# Reshaping a nanobody against a bacterial Ryr domain

The starting design is a nanobody that lays all three CDR loops against a bacterial ryanodine receptor Ryr domain-containing protein.

Target sequence, possibly a single domain: MGKSTGAGPSLAGIREKLAQAIHKKYRVNQAGKKSPDDPAMQSWEQLREDLQESNRQQAEQIPEKLQAVGYGIRPAAGGEPSKMGLTPEELELLARMEHDRWLAEKTRAGWRYGVPRDDAKKLHPCLVPWEQLPEEEKEKDRQAVRQIPGLLAAAHLKIYKLG

Starting nanobody: QVQLVESGGGSVQPGESLRLSCQASGRISSLGIMAWYRQAPGKQRELVARITRVGKAEYGDSAWGRFTISRDNTRNTVYLQMTSLNVEDTAVYYCNGLWAYGLESLEPKEYWGRGTQVTVSS

Predicted starting complex, target first:
């Protein structure tokens, strides 16, 4: 039962590394803005299982986002984050893709629109179409997109132009 | 699994126009980059045009200024509008698509249509 050794790094391992990097970046971005006791501010090992899975699902869509604007991903030895020359329109498309992904995830998990946010009742005020999302919330999605090159570099991946 | 079907080819006279269409069908989770290639008899296949999901187009040398690629994401269709055709444009024109389906593979999957003949002759 020999297995080929010609395959690249484990895709499950890459997803996990990316999910953890996404979470680490979230904690950095929210430091000073959220209580240290916030469930989303916990270390990866102590993070609630549904929050870990949400980060994994965000990581899983990175290849599709990049392809939508003409980029692919390949292994790299490490080094500097790749450059991604996104126009404002391309950044907005990818940010919308992230909101739509999160919206679908929450909807499948039984969440509905509601004010104020109530985790016990699964109500969230951002469960609205992109067009109705407050600008502050849209900017969080744009920032998630801007972070992709750094996340990929941390996982020993680089971005290249398809074609 | 994914099929690309070209249409709109045919015979025309020099100076005339044609519009090619390529419709994608099958198990498509998203459309990435779509392109037109062509292969004249005895020549290598060459890029004519490609277009991203957001509509950013790039053109090969032979198409620049005369051909326009466009796409309709709601119909999963890409078009090639060809104007000022000449005999050197005679070729089989192929639709091409590149998709990614997640982290199962870092390389996008590539699909080709069967091609549609364009013939320009007096």
């Amino acid at each position: 039962m020999g297995k080929s050794t010609g395959a690249g790094p484990s895709l499950a391992g890459i997803r996990e590394k990316l999910a953890q990097a996404i979470h680490k970046k979230y904690r950095v971005n929210q430091a000073g803005k959220k209580s240290p006791d916030d469930p989303a501010m916990q270390s990866w090992e102590q993070l609630r299982e549904d929050l870990q899975e949400s980060n994994r699902q965000q990581a899983e869509q990175i290849p599709e986002k990049l392809q939508a604007v003409g980029y692919g991903i390949r292994p790299a030895a490490g080094g500097e984050p790749s450059k991604m020359g996104l126009t404002p329109e391309e950044l907005e498309l990818l940010a919308r893709m992230e909101h739509d992904r999160w919206l679908a995830e929450k909807t499948r998990a039984g969440w509905r629109y509601g004010v104020p946010r109530d985790d016990a009742k699964k109500l969230h005020p951002c469960l609205v179409p992109w067009e109705q999302l407050p600008e502050e919330e849209k900017e969080k999605d744009r920032q998630a997109v801007r972070q992709i090159p750094g996340l990929l570099a941390a996982a020993h991946l680089k971005i290249y132009k398809l074609g | 699994q994914v099929q690309l079907v070209e249409s709109g080819g045919g015979s025309v006279q020099p100076g005339e126009s044609l519009r090619l269409s390529c419709q994608a069908s099958g198990r498509i989770s998203s459309l990435g980059i779509m392109a037109w290639y062509r292969q004249a008899p005895g020549k290598q296949r060459e890029l004519v045009a490609r277009i991203t999901r957001v509509g950013k187009a790039e053109y090969g040398d032979s198409a620049w200024g005369r051909f326009t690629i466009s796409r309709d994401n709601t119909r999963n269709t890409v078009y090639l509008q060809m104007t000022s055709l000449n005999v050197e444009d005679t070729a089989v024109y192929y639709c091409n698509g590149l998709w990614a389906y997640g982290l199962e593979s870092l390389e996008p999957k590539e699909y080709w249509g069967r091609g549609t003949q364009v013939t320009v002759s007096s």

Every structure and outcome here comes from computation, not from a binding experiment. Numbering runs sequentially along each chain, with no antibody scheme, and residues belong to the nanobody unless marked as the target's.

In CDR1, S30 rests on target E64, and I33 on target G70 and L162. CDR2 supplies two salt bridges, R53 to target E64 and E58 to target K161. In CDR3, A100 meets target Q67, while L103 and L106 reach toward the helix carrying target L11 and R15.

## CDR2 and CDR3 around the central helix

The first mutant combines R53->H and L98->W. Besides its salt bridge, R53 lies against target A68 and shares a backbone hydrogen bond with it, while L98 grazes target Q67. The pair is predicted to weaken binding. No reliable pose emerges, so losing the salt bridge is only one possible cause.

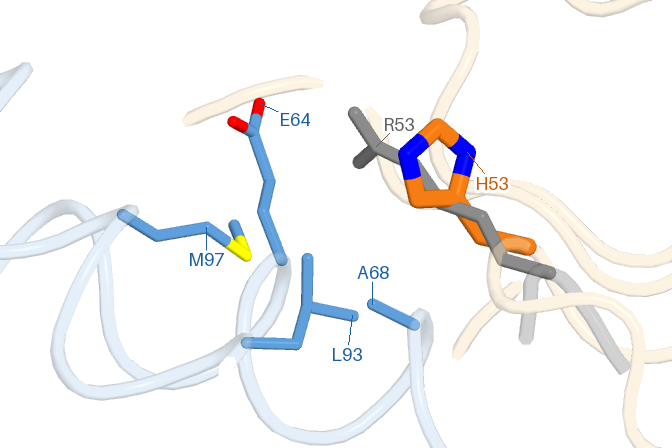
R53->H near target E64, A68 and L93, with the old side chain gray, the new one orange and target residues blue. In every panel, a dashed line is a polar contact in that particular model; the text counts only contacts that most of the models share.

Next come S30->G, R53->Q and A100->P. S30 and R53 both contact target E64, and A100 hydrogen-bonds through its backbone to target Q67. This mutant underperforms in silico, and its placement is uncertain. Proline lacks a backbone NH and might disturb that bond, but the three changes cannot be separated.

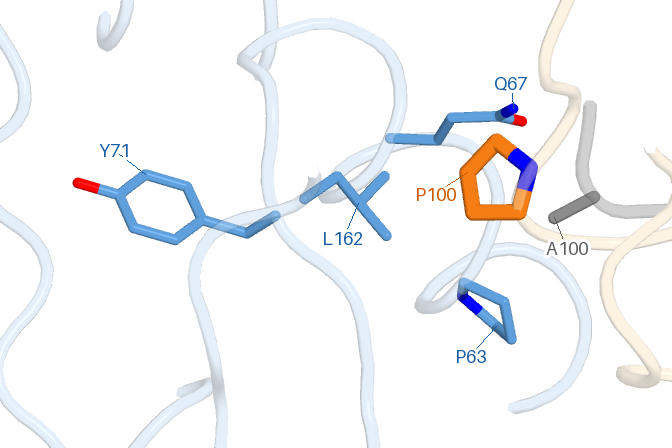
A100->P laid onto the earlier pose, beside target P63, Q67 and L162.

P108->I replaces a proline that sits against target L162. The change is predicted to be harmful. There is no trustworthy pose to inspect, though the rigid ring may help shape CDR3.

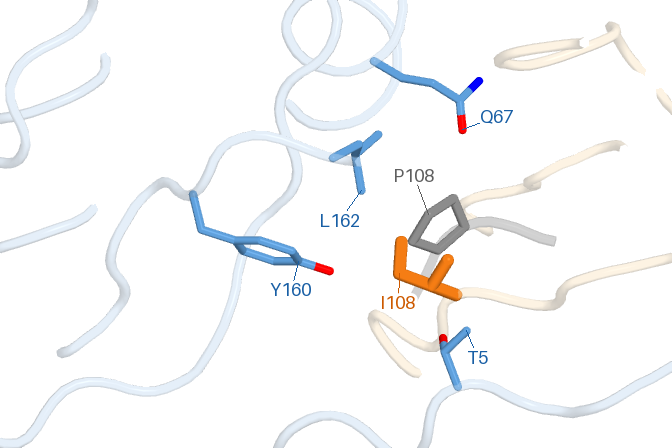
P108->I with target Q67, Y160 and L162.

R53->Y exchanges the arginine that pairs with target E64 for an aromatic ring. It is predicted to strengthen binding greatly and becomes the baseline. Y53 lies against target A68 and L93, V54 eases off that leucine, and the G102 backbone now hydrogen-bonds to target E64. This nonpolar patch probably suits a ring better than a charge.

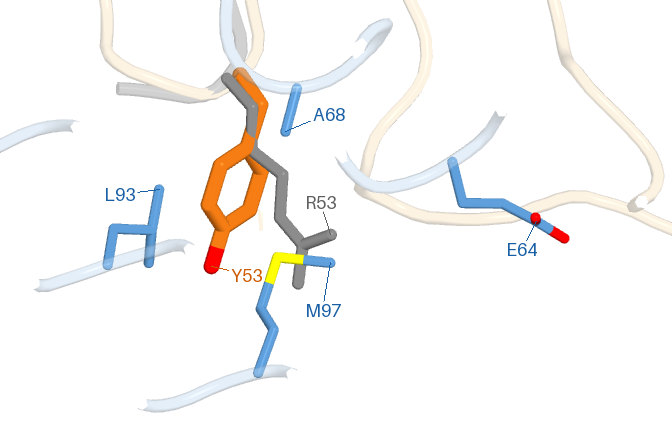
R53->Y among target E64, A68, L93 and M97.

## The middle of CDR3

E104->D shortens a side chain that only brushes target L11 and E60. Predicted binding falls sharply. D104 still skims target L11, but G102 loses its hydrogen bond and L106 leaves target L157, suggesting that the cost lies in a rearranged loop.

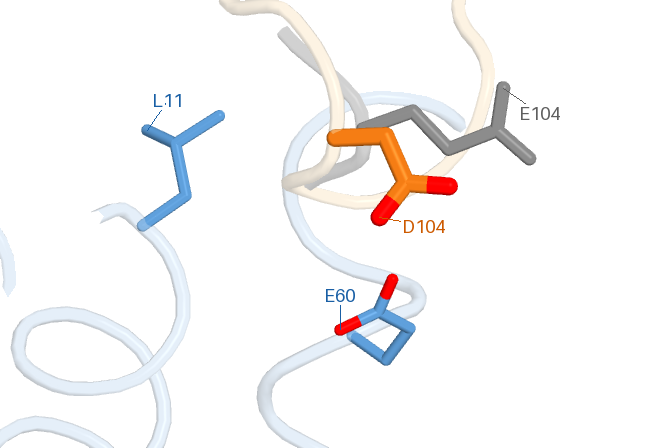
E104->D beside target L11 and E60.

G102->I puts a branched side chain on the glycine bonded to target E64. The mutant underperforms badly in silico. I102 finds no lasting contact, and L103 loses both its contact with target R15 and a backbone hydrogen bond to target E60. Glycine may permit a loop shape that isoleucine resists.

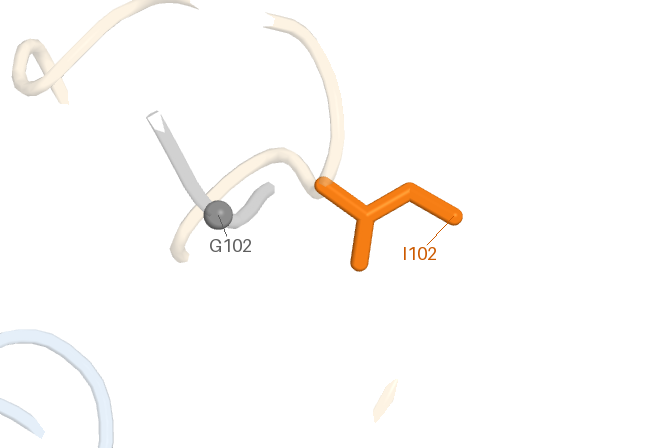
G102->I, with the old binder laid onto the new pose.

## Around target Q67 and A68

V54->E adds a charge where valine lightly touches target A68, V69, E90 and L93. It is predicted to diminish binding severely, and no dependable pose results. A carboxylate plausibly fits poorly between nonpolar groups and another glutamate.

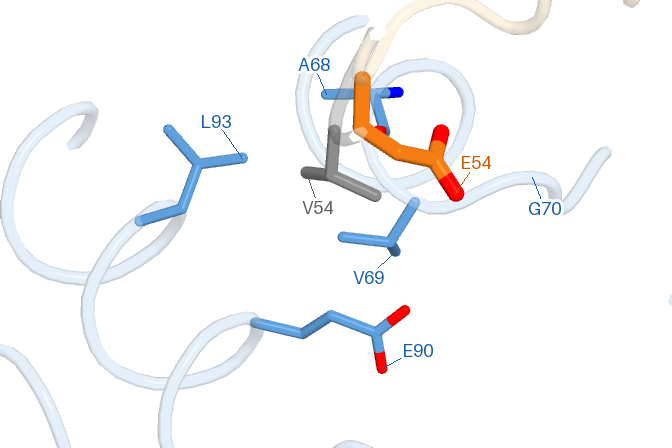
V54->E near target A68, V69, E90 and L93.

G32->Y, R50->L and L98->T arrive together. In the baseline, G32 grazes target Q67, the L98 backbone hydrogen-bonds to that glutamine, and R50 rests on target G163. The combination is predicted to be very harmful. Without a credible pose, contacts cannot tell us why.

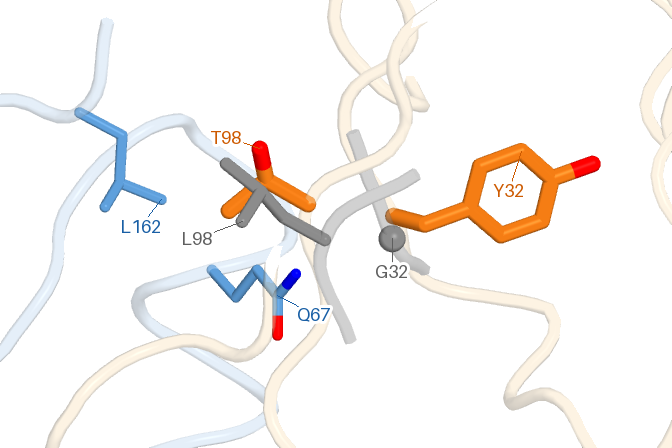
G32->Y and L98->T with target Q67 and L162.

Another mutant pairs V54->A with A100->V. V54 makes only glancing contacts, while A100 sits on target P63 and E64 and bonds to target Q67. The pair is predicted to boost binding, and both changes join the baseline. A54 forms a backbone-to-backbone hydrogen bond with target A68, and V100 keeps its bond while reaching target L162. S29 and L31 also engage target Q67, and T52 meets target V69. Less bulk in one loop and a little more in another may seat the nanobody better, though neither change is tested alone.

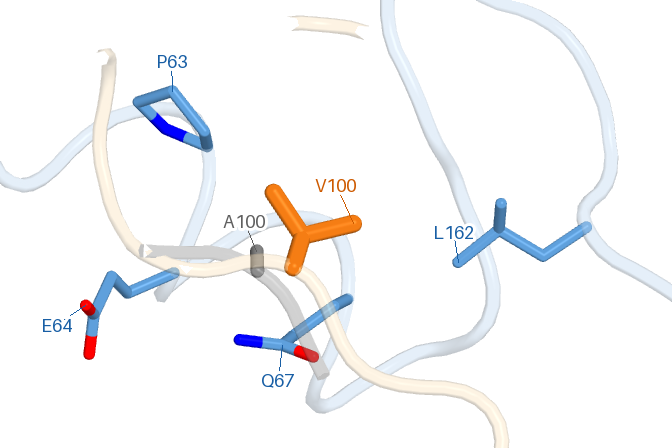
A100->V among target P63, E64, Q67 and L162.

## The flanks of the interface

S29->N, Y101->S and L106->V span two loops. S29 hydrogen-bonds to target Q67, Y101 has no stable partner, and L106 lies on target I73 and P75. Together they are predicted to weaken binding. N29 loses the bond, S101 stays unengaged, and V106 contacts target L11 instead. Either the lost bond or the smaller hydrophobic side chain could be responsible.

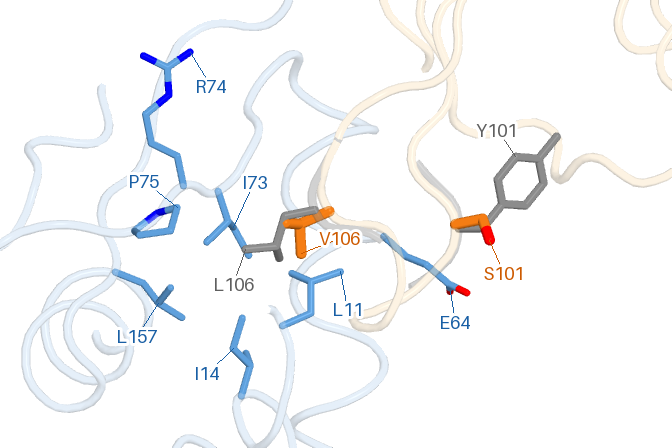
L106->V and Y101->S with target L11, E64, I73 and P75.

The next changes are S30->F, K56->R and S105->D. By now S30 has no consistent contact, while K56 just reaches target E90 and S105 skims target L11. The mutant outperforms the baseline in silico, so all three carry forward. R56 forms a salt bridge with target E90 and a hydrogen bond to the backbone of target G85, whereas F30 and D105 gain no contacts. Elsewhere, L103 adds target L18 and Y53 gains a backbone bond to target A68, though S29 loses its bond. Arginine's ability to hold two partners makes it the likeliest contributor, but its effect is not isolated.

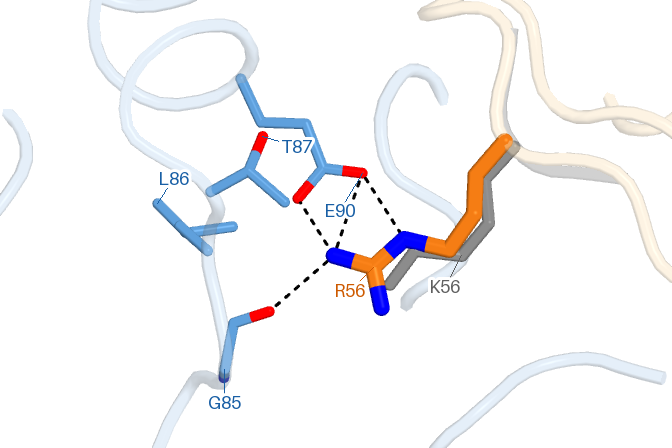
K56->R beside target G85, L86, T87 and E90.

I33->H, R56->S and G102->I alter all three loops. I33 covers target G70 and L162, R56 holds target G85 and E90, and G102 now grazes target P63. The set is predicted to diminish binding greatly. The pose shifts: H33 keeps only target L162, S56 loses both polar links, and I102 meets target E64. L103 comes away from target R15, L18 and P63, echoing the earlier G102->I mutant, so several losses probably add up.

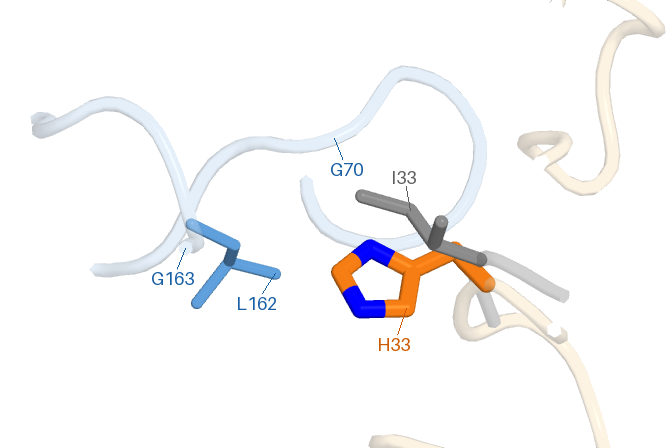
I33->H with target G70, L162 and G163.

Y53->N swaps the ring on target A68 and L93 for a small amide. Binding is predicted to weaken. N53 retains the contact and backbone bond with target A68 but misses target L93, which supports the idea that tyrosine's nonpolar reach matters.

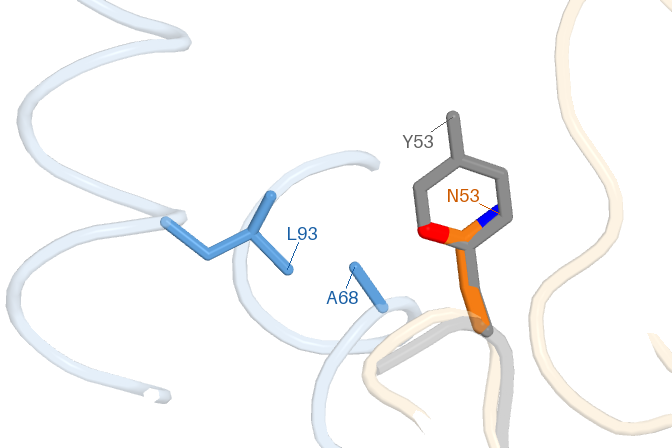
Y53->N next to target A68 and L93.

## CDR3 and the surrounding surface

E104->D is tried on the current baseline, where E104 only brushes target L11. This time it is predicted to be harmless, with no clear gain, and it is not kept. D104 forms a salt bridge with target R15 but sits close to target E60, so attraction and repulsion may cancel. The same change can evidently fare differently as the rest of the design evolves.

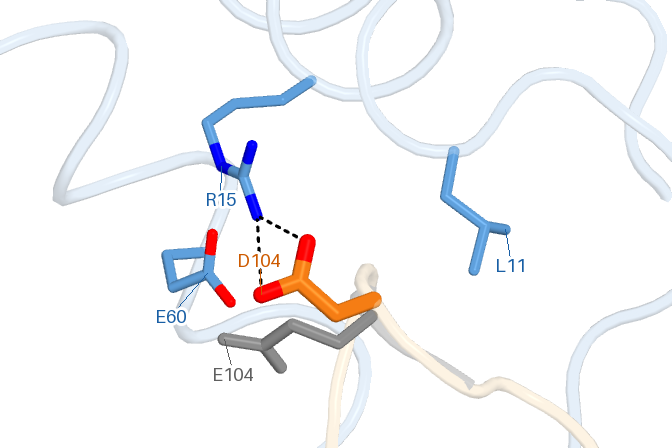
E104->D with target L11, R15 and E60.

V100->W is then combined with E104->D. V100 contacts target Q67 and L162, and E104 skims target L11. The mutant underperforms in silico. W100 keeps the backbone bond and spreads over target P63, Q67, G72 and I73, while D104 again pairs with target R15. However, L103 loses target E60 and L106 loses target P63. Since E104->D alone is neutral here, tryptophan is the likely culprit, perhaps by displacing its neighbors.

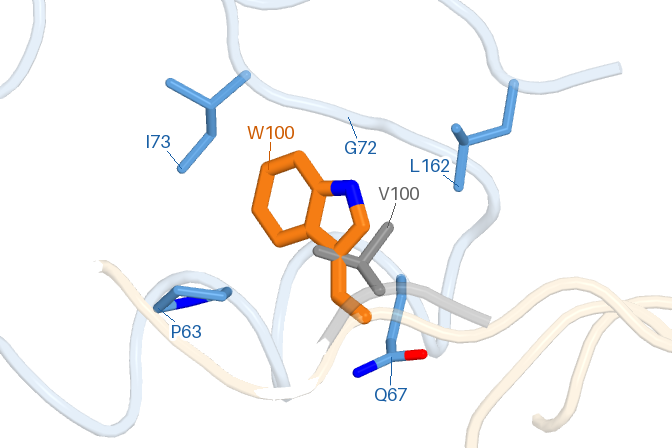
V100->W among target P63, Q67, G72, I73 and L162.

R56->K, L98->R and W99->S follow. R56 links to target G85 and E90, L98 rests on target L162, and W99 grazes target Q67. The trio is predicted to be very harmful and yields no convincing pose. Placing a charge against target L162 could be costly, as could giving up arginine's paired bonds.

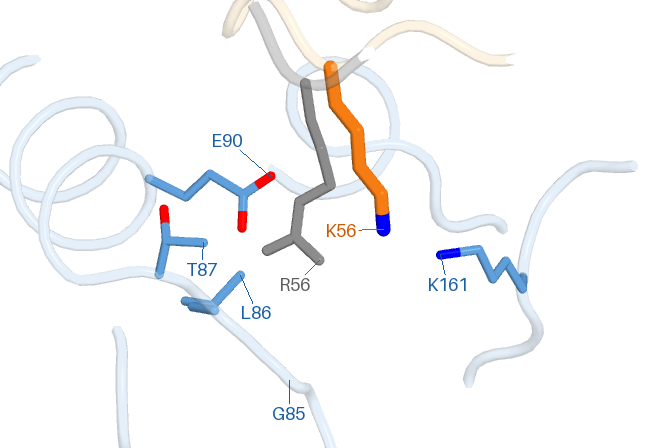
R56->K near target G85, E90 and K161.

L103->E and L106->F replace two leucines, the first lying across target R15, L18, E60 and P63, the second on target P63 and I73. They are predicted to weaken binding substantially. E103 has no persistent contact, while F106 settles on target L11, I14 and P63. Glutamate probably cannot replace leucine's nonpolar contacts, especially beside target E60, although phenylalanine may share the blame.

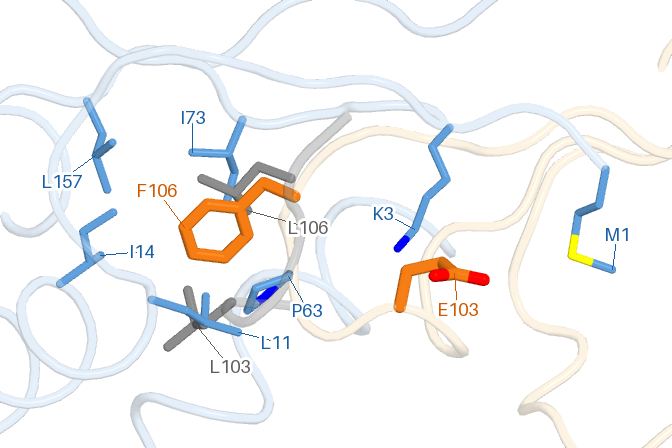
L106->F and L103->E with target L11, I14, P63 and I73.

## What this target wants from a binder

The best design carries S30->F, R53->Y, V54->A, K56->R, A100->V and S105->D. It far outperforms the start in silico, and its interface is modelled with confidence.

Final nanobody: QVQLVESGGGSVQPGESLRLSCQASGRISFLGIMAWYRQAPGKQRELVARITYAGRAEYGDSAWGRFTISRDNTRNTVYLQMTSLNVEDTAVYYCNGLWVYGLEDLEPKEYWGRGTQVTVSS

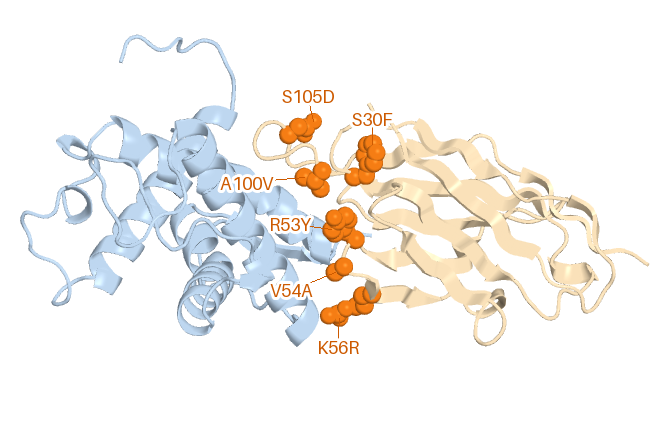
The final complex, with the target pale blue, the nanobody pale orange and side chains that differ from the start as orange spheres.

The predictions favor nonpolar contacts and backbone hydrogen bonds around target Q67 and A68, supported by salt bridges from CDR2. The clearest preference is for tyrosine at nanobody position 53, spanning target A68 and L93. With less certainty, because they come from combined changes, the predictions also favor a small residue at 54, a modest hydrophobic one at 100, and arginine at 56 facing target E90. Among the retained residues, E58 pairs with target K161, L103 and L106 flank target P63, and I33, L98 and P108 gather around target L162.

The predictions argue for keeping glycine at 102 and proline at 108, and against glutamate at 54 or, probably, at 103. Aspartate at 104 is neutral at best. Extra bulk at 100 also looks unwise: a side chain can touch more of the target and still leave the design worse off.